Q: The target is the PB1 domain of auxin response factor 1 from Oryza sativa subsp. japonica: RTRIKVQMHGNAVGRAVDLANLDGYEQLMNELEEMFNIKDLKQKWKVAFTDDEGDTMEVGDDPWLEFCQMVRKIVLYPIEDEKKIEPHPK

The starting antibody Fv, numbered sequentially along each chain, is: VH: QVQLVQSGAEVKKPGASVKVSCKASGYTFTDSSIHWVRQAPGQGLEWIGYIKVLKNLAYYNQKFKNRVTMTRDTSTSTAYMELSRLRSEDTAVYYCARIEVADIFSYRRLDIWGQGTTLTVSS VL: DIQMTQSPSSLSASVGDRVTITCKASQSFSSSYGLTFNWYQQKPGKAPKLLIYAASTLQSGVPSRFSGSGSGTDFTLTISPVQAEDFATYYCQQKYDGTTTFGAGTKLELK

Structure prediction before any mutation:
């Protein structure tokens, strides 16, 4: 379960991240920046996740260890698209 | 129309417990986490913890972890905070407030607050 | 644990002044992730009220004389021009790794 699909919203190509090699959210964000060659992830992208019940939530809201147990997929949303994205797709 | 309404004032003796309620209306209760924040007289805001309503998952400030329990009842759209082994230092106003965790653009903001519940702990 | 240093603890201003309140986090979740940094106003006997979220975004219904800025560990709330109804205590807030932390507060008093 430590290998999690990561995808940019609107892009069919996904990647994977191995959470077992990470100590927290800062390392996760650094990994995502390198993986997608994004310089300003933290200012221009919202990082969200889905759990195994399909609920979408913001990454960083939970204690790291609880997040690692819940997460099934990570999706990066451009912040400029905030009004276009449903807050709770079901 | 969106609101959180809390239970009334409490007076307790040291060693007792208190349970404060926070009833939500005007929105989908399960889309939120409910945070509890207290404020001692003349003091600032102190975060106690939160419960994610949908998943029934709670996380507590380590200062309180052995004395606080947060629960919820989705059938009544009500969150609860119970604080045990009360001390005079627990005298404060206790607030509930929500984060809409189902909104990935919530930015962890506490956008709706209850009116507060005054707890007095005195011998 | 993240500590929030809010300054000044109190401040006097006249109606029409420009006021700046600062918060410094002892550690940032990420130096550019000021998006978890929020500001609240509290009047005596009332619950706090959200003013600014994501460091600089104005909450609906909040007058445009309130503004927020900052990044990394340093954040500011600016009120310009100060109005009589702005007499209140102001709190910054950050959430990191499941933990919510508030600044100690800044009391704004009218001269």
């Amino acid at each position: 379960r430590t290998r999690i699909k990561v995808q940019m919203h609107g892009n069919a190509v996904g990647r994977a991240v191995d959470l077992a090699n990470l100590d927290g959210y800062e390392q996760l964000m650094n990994e995502l920046e390198e993986m997608f060659n994004i310089k300003d992830l933290k200012q221009k992208w919202k990082v969200a996740f889905t759990d195994d019940e399909g609920d979408t939530m913001e990454v960083g809201d939970d204690p790291w260890l609880e997040f690692c147990q819940m997460v099934r997929k990570i999706v990066l949303y451009p912040i400029e698209d905030e009004k276009k994205i449903e807050p709770h797709p079901k | 129309q969106v609101q959180l309404v809390q239970s009334g004032a409490e007076v307790k003796k040291p060693g007792a417990s208190v349970k404060v309620s926070c009833k939500a209306s005007g929105y989908t209760f399960t889309d939120s986490s409910i945070h509890w924040v207290r404020q001692a007289p003349g003091q600032g805001l102190e975060w106690i913890g939160y419960i994610k309503v949908l998943k029934n998952l709670a996380y507590y400030n380590q200062k309180f972890k052995n004395r606080v329990t947060m629960t919820r009842d989705t059938s009544t759209s009500t969150a609860y905070m119970e604080l045990s082994r009360l001390r005079s230092e627990d005298t404060a106003v206790y607030y509930c407030a929500r984060i809409e965790v189902a909104d990935i653009f919530s930015y962890r903001r506490l956008d709706i607050w209850g009116q507060g519940t005054t707890l007095t702990v005195s011998s | 644990d993240i500590q929030m240093t809010q300054s000044p603890s109190s401040l006097s201003a006249s109606v029409g002044d420009r006021v700046t309140i600062t918060c410094k986090a002892s550690q940032s979740f990420s130096s550019s992730y000021g998006l978890t940094f929020n500001w609240y106003q509290q009047k005596p006997g009332k619950a706090p009220k959200l003013l600014i979220y994501a460091a600089s975004t104005l909450q609906s219904g909040v007058p445009s004389r309130f503004s927020g800025s900052g990044s990394g560990t340093d954040f500011t709330l600016t009120i310009s021009p100060v109005q009589a109804e702005d007499f209140a205590t102001y709190y910054c807030q950050q959430k990191y790794d499941g933990t919510t932390t508030f600044g100690a507060g800044t009391k704004l008093e009218l001269k």

A: All structures and binding outcomes here are predictions from modeled complexes, not measurements.

Q: Does VH A102->Y make this antibody a weaker binder?

A: No, it is predicted to make a far stronger one. Alanine only grazes target P87, whereas tyrosine lies against D55 and M57 on a target strand. The large ring probably covers surface that a methyl group cannot reach. This mutant becomes the reference, the design that further changes build on.

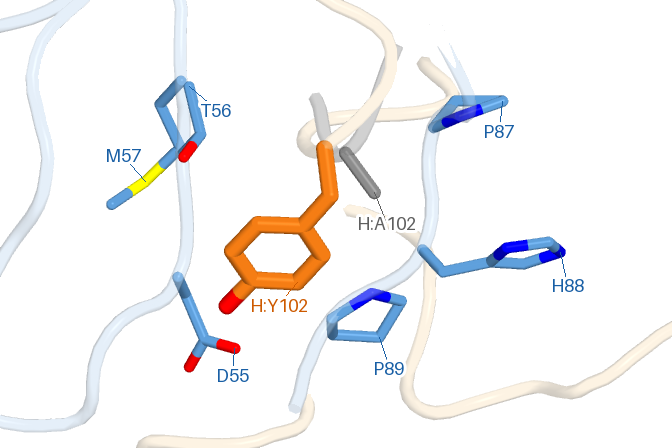
VH A102->Y, with the old side chain gray, the new one orange, and target residues including D55, M57 and P87 blue. Only one of the repeated predictions is pictured each time, with dashes for its possible hydrogen bonds; the text counts only contacts that most of the models share.

Q: Do VL S30->V and S32->H together make it stickier?

A: Yes, stickier in the prediction. VL position 30 loses a backbone hydrogen bond to target K42, and valine finds no steady partner. VL position 32 switches its packing from target E26 to K42. These contacts do not clearly explain the gain or show which change matters. Both enter the reference.

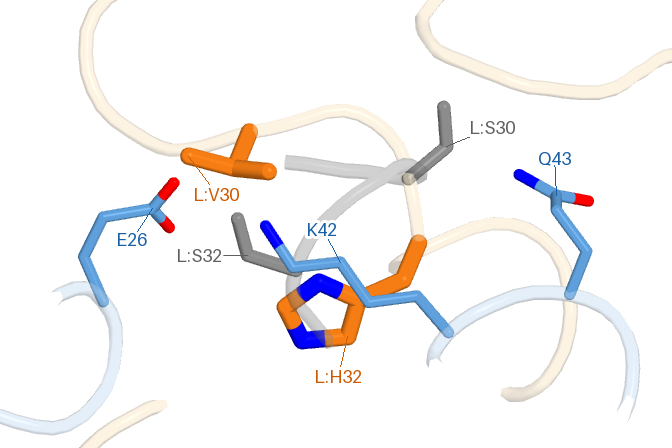
VL S30->V and S32->H near target E26, K42 and Q43, with the old binder overlaid on the new pose.

Q: Tell me if VH D103->W with VL G98->H compromises binding.

A: Yes, predicted binding is compromised. The aspartate only brushes target P87 and H88, while tryptophan rests against E86, H88 and P89 and bonds to the E86 backbone. But VL position 98 loses its backbone hydrogen bond with target D61, the pose shifts, and VH I104 leaves target K46 and T56. Neither change can be blamed alone, and neither is kept.

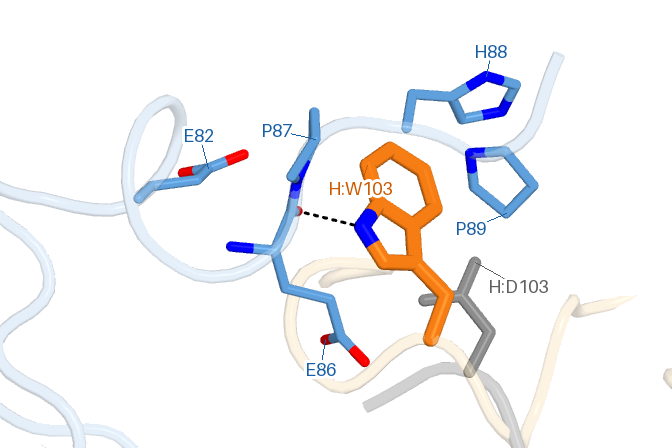
VH D103->W beside target E86, H88 and P89.

Q: Does VH Y59->I impair binding?

A: No, it slightly improves modeled binding. Isoleucine keeps tyrosine's contact with target P63 and adds E66, so the branched chain may fit better where loop meets helix. Nearby, VH Y50 and K52 gain contacts with the target's D61/D62 pair, although VH R108 loses hydrogen bonds to the target backbone. The change joins the reference.

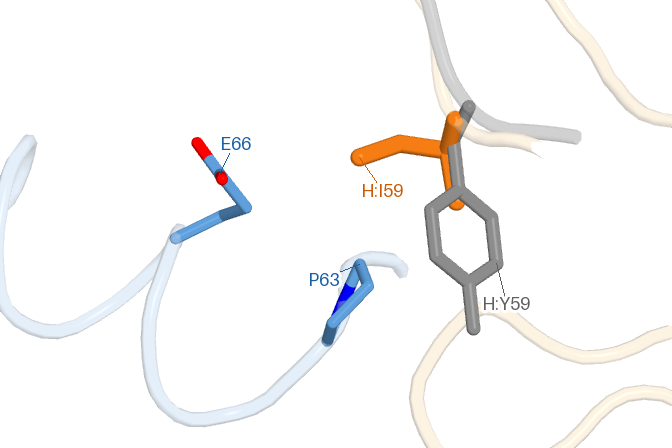
VH Y59->I beside target P63 and E66.

Q: Tell me plainly whether VL Y33->A helps or harms.

A: Neither, really, as predicted. Tyrosine touches target M29 and K42, while alanine touches M29 and V59. The ring seems dispensable, perhaps because contacts rearrange elsewhere. The reference keeps tyrosine.

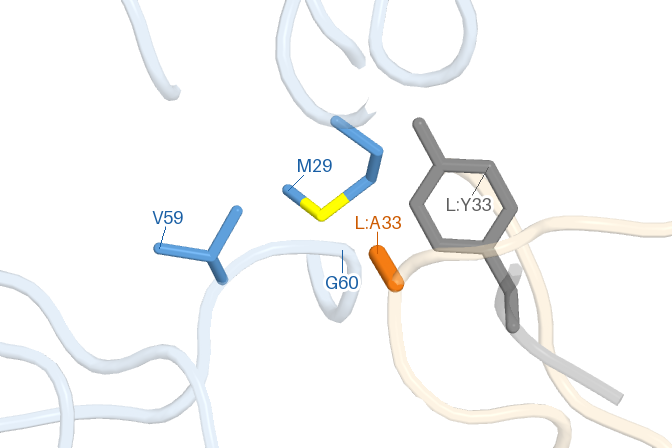
VL Y33->A near target M29, V59 and G60, with the old binder overlaid on the new pose.

Q: Suppose we introduce VL H32->S. Gain, loss, or no real change?

A: No real change is expected. Histidine hardly reaches target K42 in the current reference. Serine hydrogen-bonds to target E58 and V59, but some VH packing disappears. Since restoring serine costs little, the earlier paired gain may owe more to VL V30. The reference stays as it is.

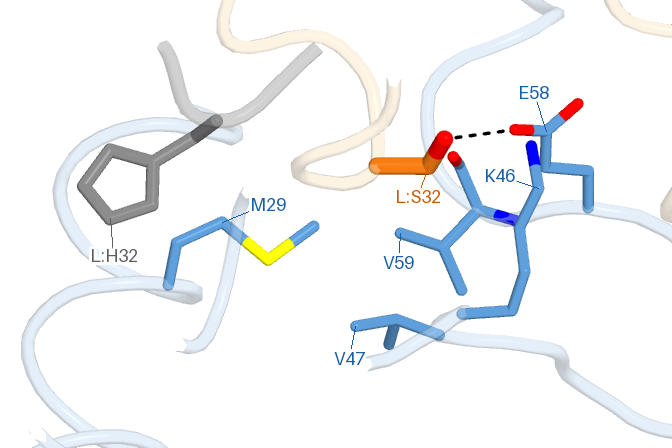
VL H32->S near target E58 and V59, with the old binder overlaid on the new pose.

Q: Does VL S28->N make it a weaker binder?

A: Yes, weaker by prediction. Neither residue holds a steady target contact, so there is no direct explanation. The pose shifts, however, bringing VH D103 near the like-charged target E86 and breaking the backbone hydrogen bond from VH S106 to target K46. Serine stays.

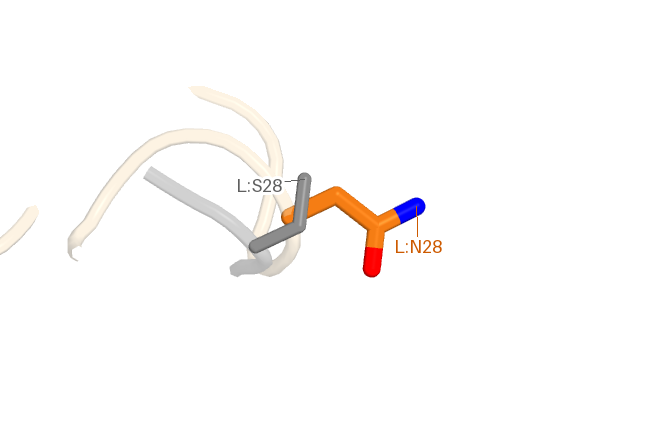
VL S28->N, with no target residue close enough to draw.

Q: Does VH F105->W make it stickier?

A: No, it is predicted to be less sticky. Phenylalanine sits against target K46, Y77 and H88. Tryptophan keeps the first two and reaches D81, E82 and I85, but VH S106 loses its bond to target K46, and VH L57 leaves target M70. The bulkier ring may disturb the wider fit, and it is not kept.

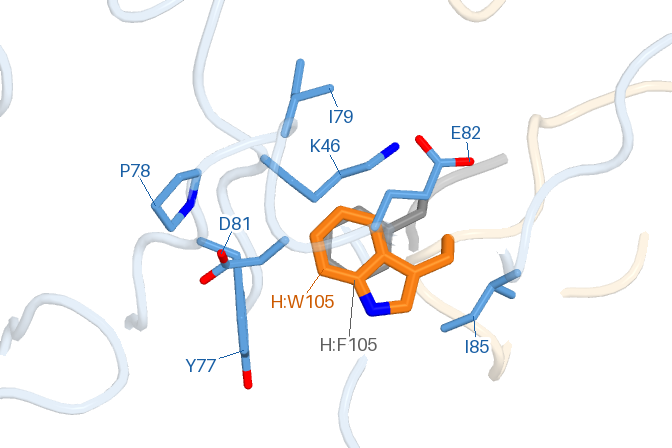
VH F105->W among target K46, Y77, D81, E82 and I85.

Q: Tell me if VH I104->H compromises binding.

A: No, modeled binding is intact. Isoleucine contacts target A48, T56, M57 and Y77, and its backbone bonds to K46. In a shifted pose, histidine still meets target T56 and M57 and bonds to the backbones of T56 and E58. Polar contacts may offset the lost hydrophobic packing. The reference retains isoleucine.

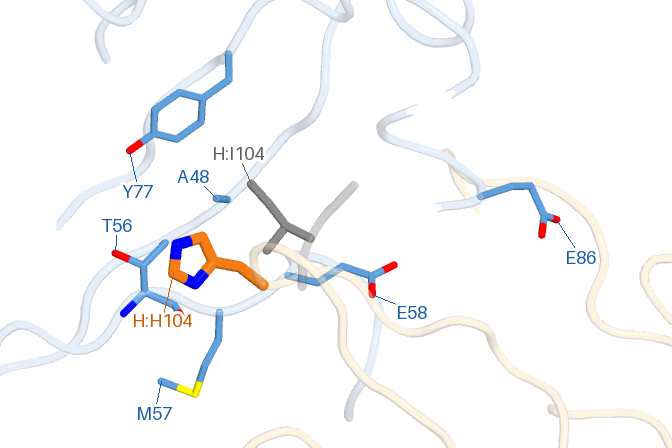
VH I104->H near target A48, T56, M57, E58 and Y77.

Q: Does VH S106->Q impair binding?

A: No, predicted binding is about the same. Serine's backbone hydrogen bond to target K46 goes, and glutamine only skims K46 and E58. A new salt bridge between VH D31 and target K90 may compensate. The reference is unchanged.

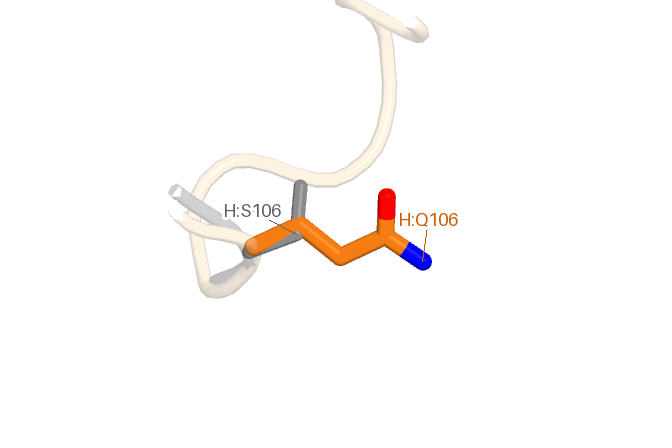
VH S106->Q, with no target residue near enough to show.

Q: Does VH R108->K help or harm?

A: Neither, in the prediction. Lysine gives up arginine's packing against target D61 but preserves the salt bridge to E58, suggesting that positive charge matters more here than shape. Arginine remains in the reference.

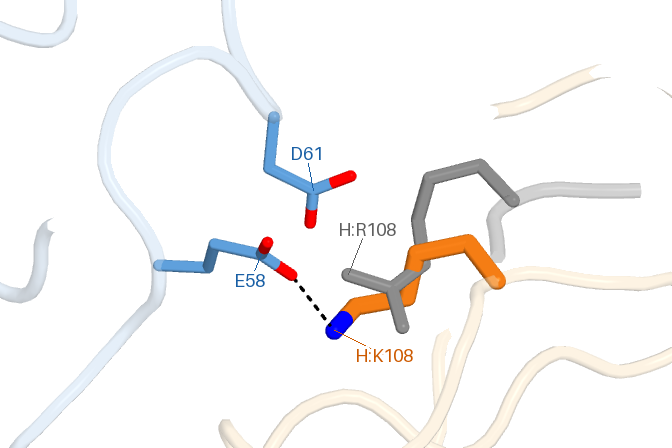
VH R108->K beside target E58 and D61.

Q: Say we put in VH K52->Y. Gain, loss, or no real change?

A: A large predicted loss. Lysine forms salt bridges with target D61 and D62. Tyrosine touches target M57 and hydrogen-bonds to D62, but a neutral ring probably cannot replace the charge pairing at this acidic loop. VH K55 also loses its bridges to target E53 and D55. Lysine stays.

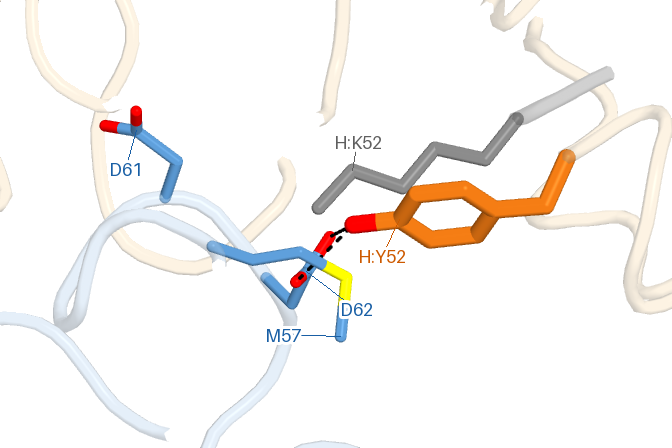
VH K52->Y beside target M57, D61 and D62.

Q: Does VH F105->Y make it a weaker binder?

A: No, computed binding is essentially unchanged. The ring stays on target K46 while trading Y77 and H88 for E82 and I85. Given the tryptophan mutant, a single ring seems to suit this site better than a fused pair. The reference keeps phenylalanine.

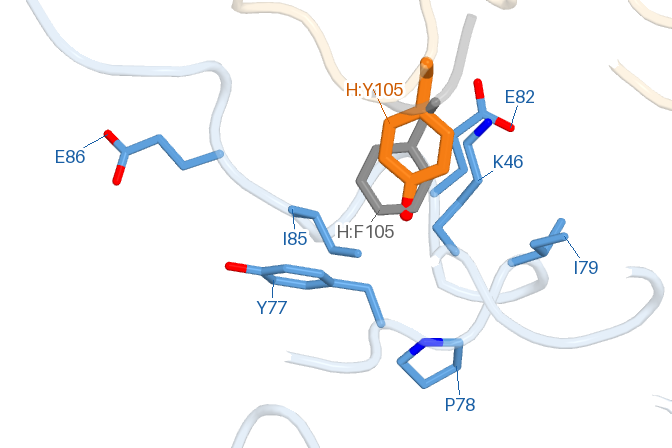
VH F105->Y among target K46, Y77, E82 and I85.

Q: Do VL Y33->E and K95->N together make it stickier?

A: No, slightly less sticky in the model. Glutamate only grazes target M29 and K42, where tyrosine packs, and asparagine loses lysine's salt bridge and hydrogen bond to target D61. The tolerance for alanine at VL position 33 hints that the lost lysine matters, but glutamate could carry its own cost. Neither is kept.

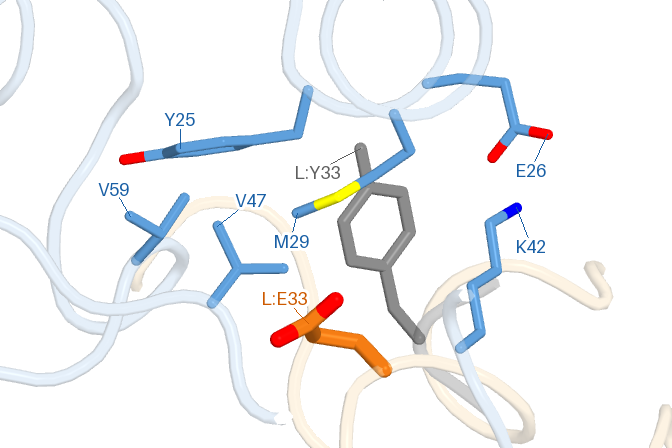
VL Y33->E near target M29, K42, V47 and V59.

Q: Tell me if VL G98->N compromises binding.

A: Yes, predicted binding is severely compromised. Glycine makes a backbone-to-backbone hydrogen bond with target D61, whereas asparagine scarcely meets G60 and D61. The pose shifts, breaking the VH Y50 bond to target D62 and the VH K52 bridge to target D61. This close approach may need glycine's small size or backbone flexibility, which also fits the mutant carrying histidine here. Glycine stays.

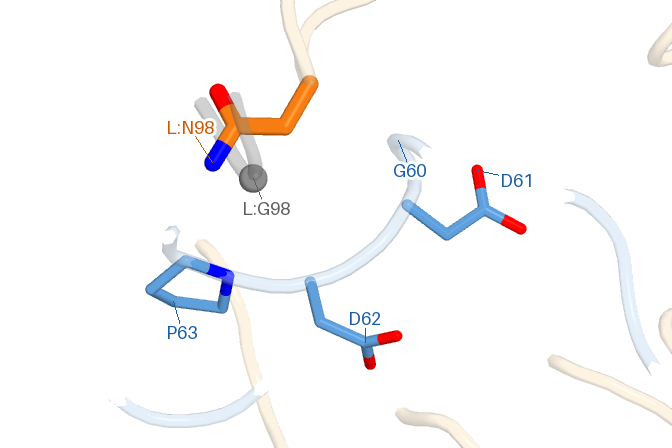
VL G98->N beside target G60, D61, D62 and P63.

Q: Which design comes out best overall?

A: The reference carrying VH Y59->I and A102->Y with VL S30->V and S32->H. It is predicted to bind far better than the start, with a confidently modeled interface. Its sequence is: VH: QVQLVQSGAEVKKPGASVKVSCKASGYTFTDSSIHWVRQAPGQGLEWIGYIKVLKNLAIYNQKFKNRVTMTRDTSTSTAYMELSRLRSEDTAVYYCARIEVYDIFSYRRLDIWGQGTTLTVSS VL: DIQMTQSPSSLSASVGDRVTITCKASQSFVSHYGLTFNWYQQKPGKAPKLLIYAASTLQSGVPSRFSGSGSGTDFTLTISPVQAEDFATYYCQQKYDGTTTFGAGTKLELK

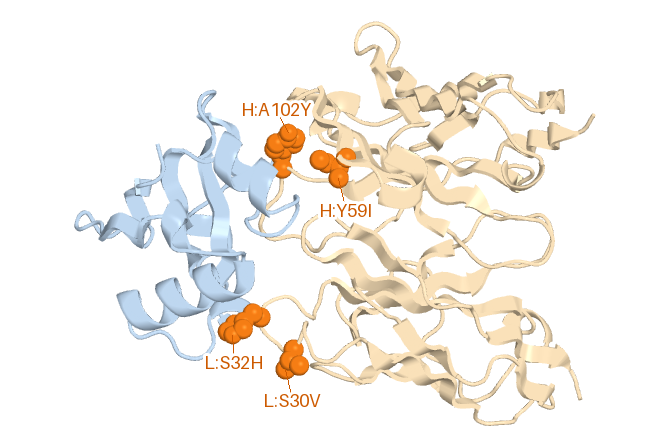
The whole final complex, with the target pale blue, the binder pale orange, and side chains that differ from the start as orange spheres.

Q: What does this target want from a binder?

A: The predictions favor positive side chains facing its acidic patches: VH K52 at target D61 and D62, VH K55 at target D51, E53 and D55, VL K95 at target D61, and arginine or lysine at VH position 108 facing target E58. They also favor glycine at VL position 98, close against the target backbone.

For packing, they favor tyrosine at VH position 102 over target D55 and M57, a single aromatic ring at VH position 105 and, slightly, isoleucine at VH position 59. VL V30 may help indirectly. VH positions 104 and 106 and VL positions 32 and 33 tolerate the single changes tried.

Above all, they argue against neutralizing VH K52 or adding a side chain at VL G98, and also against tryptophan at VH position 105 and asparagine at VL position 28.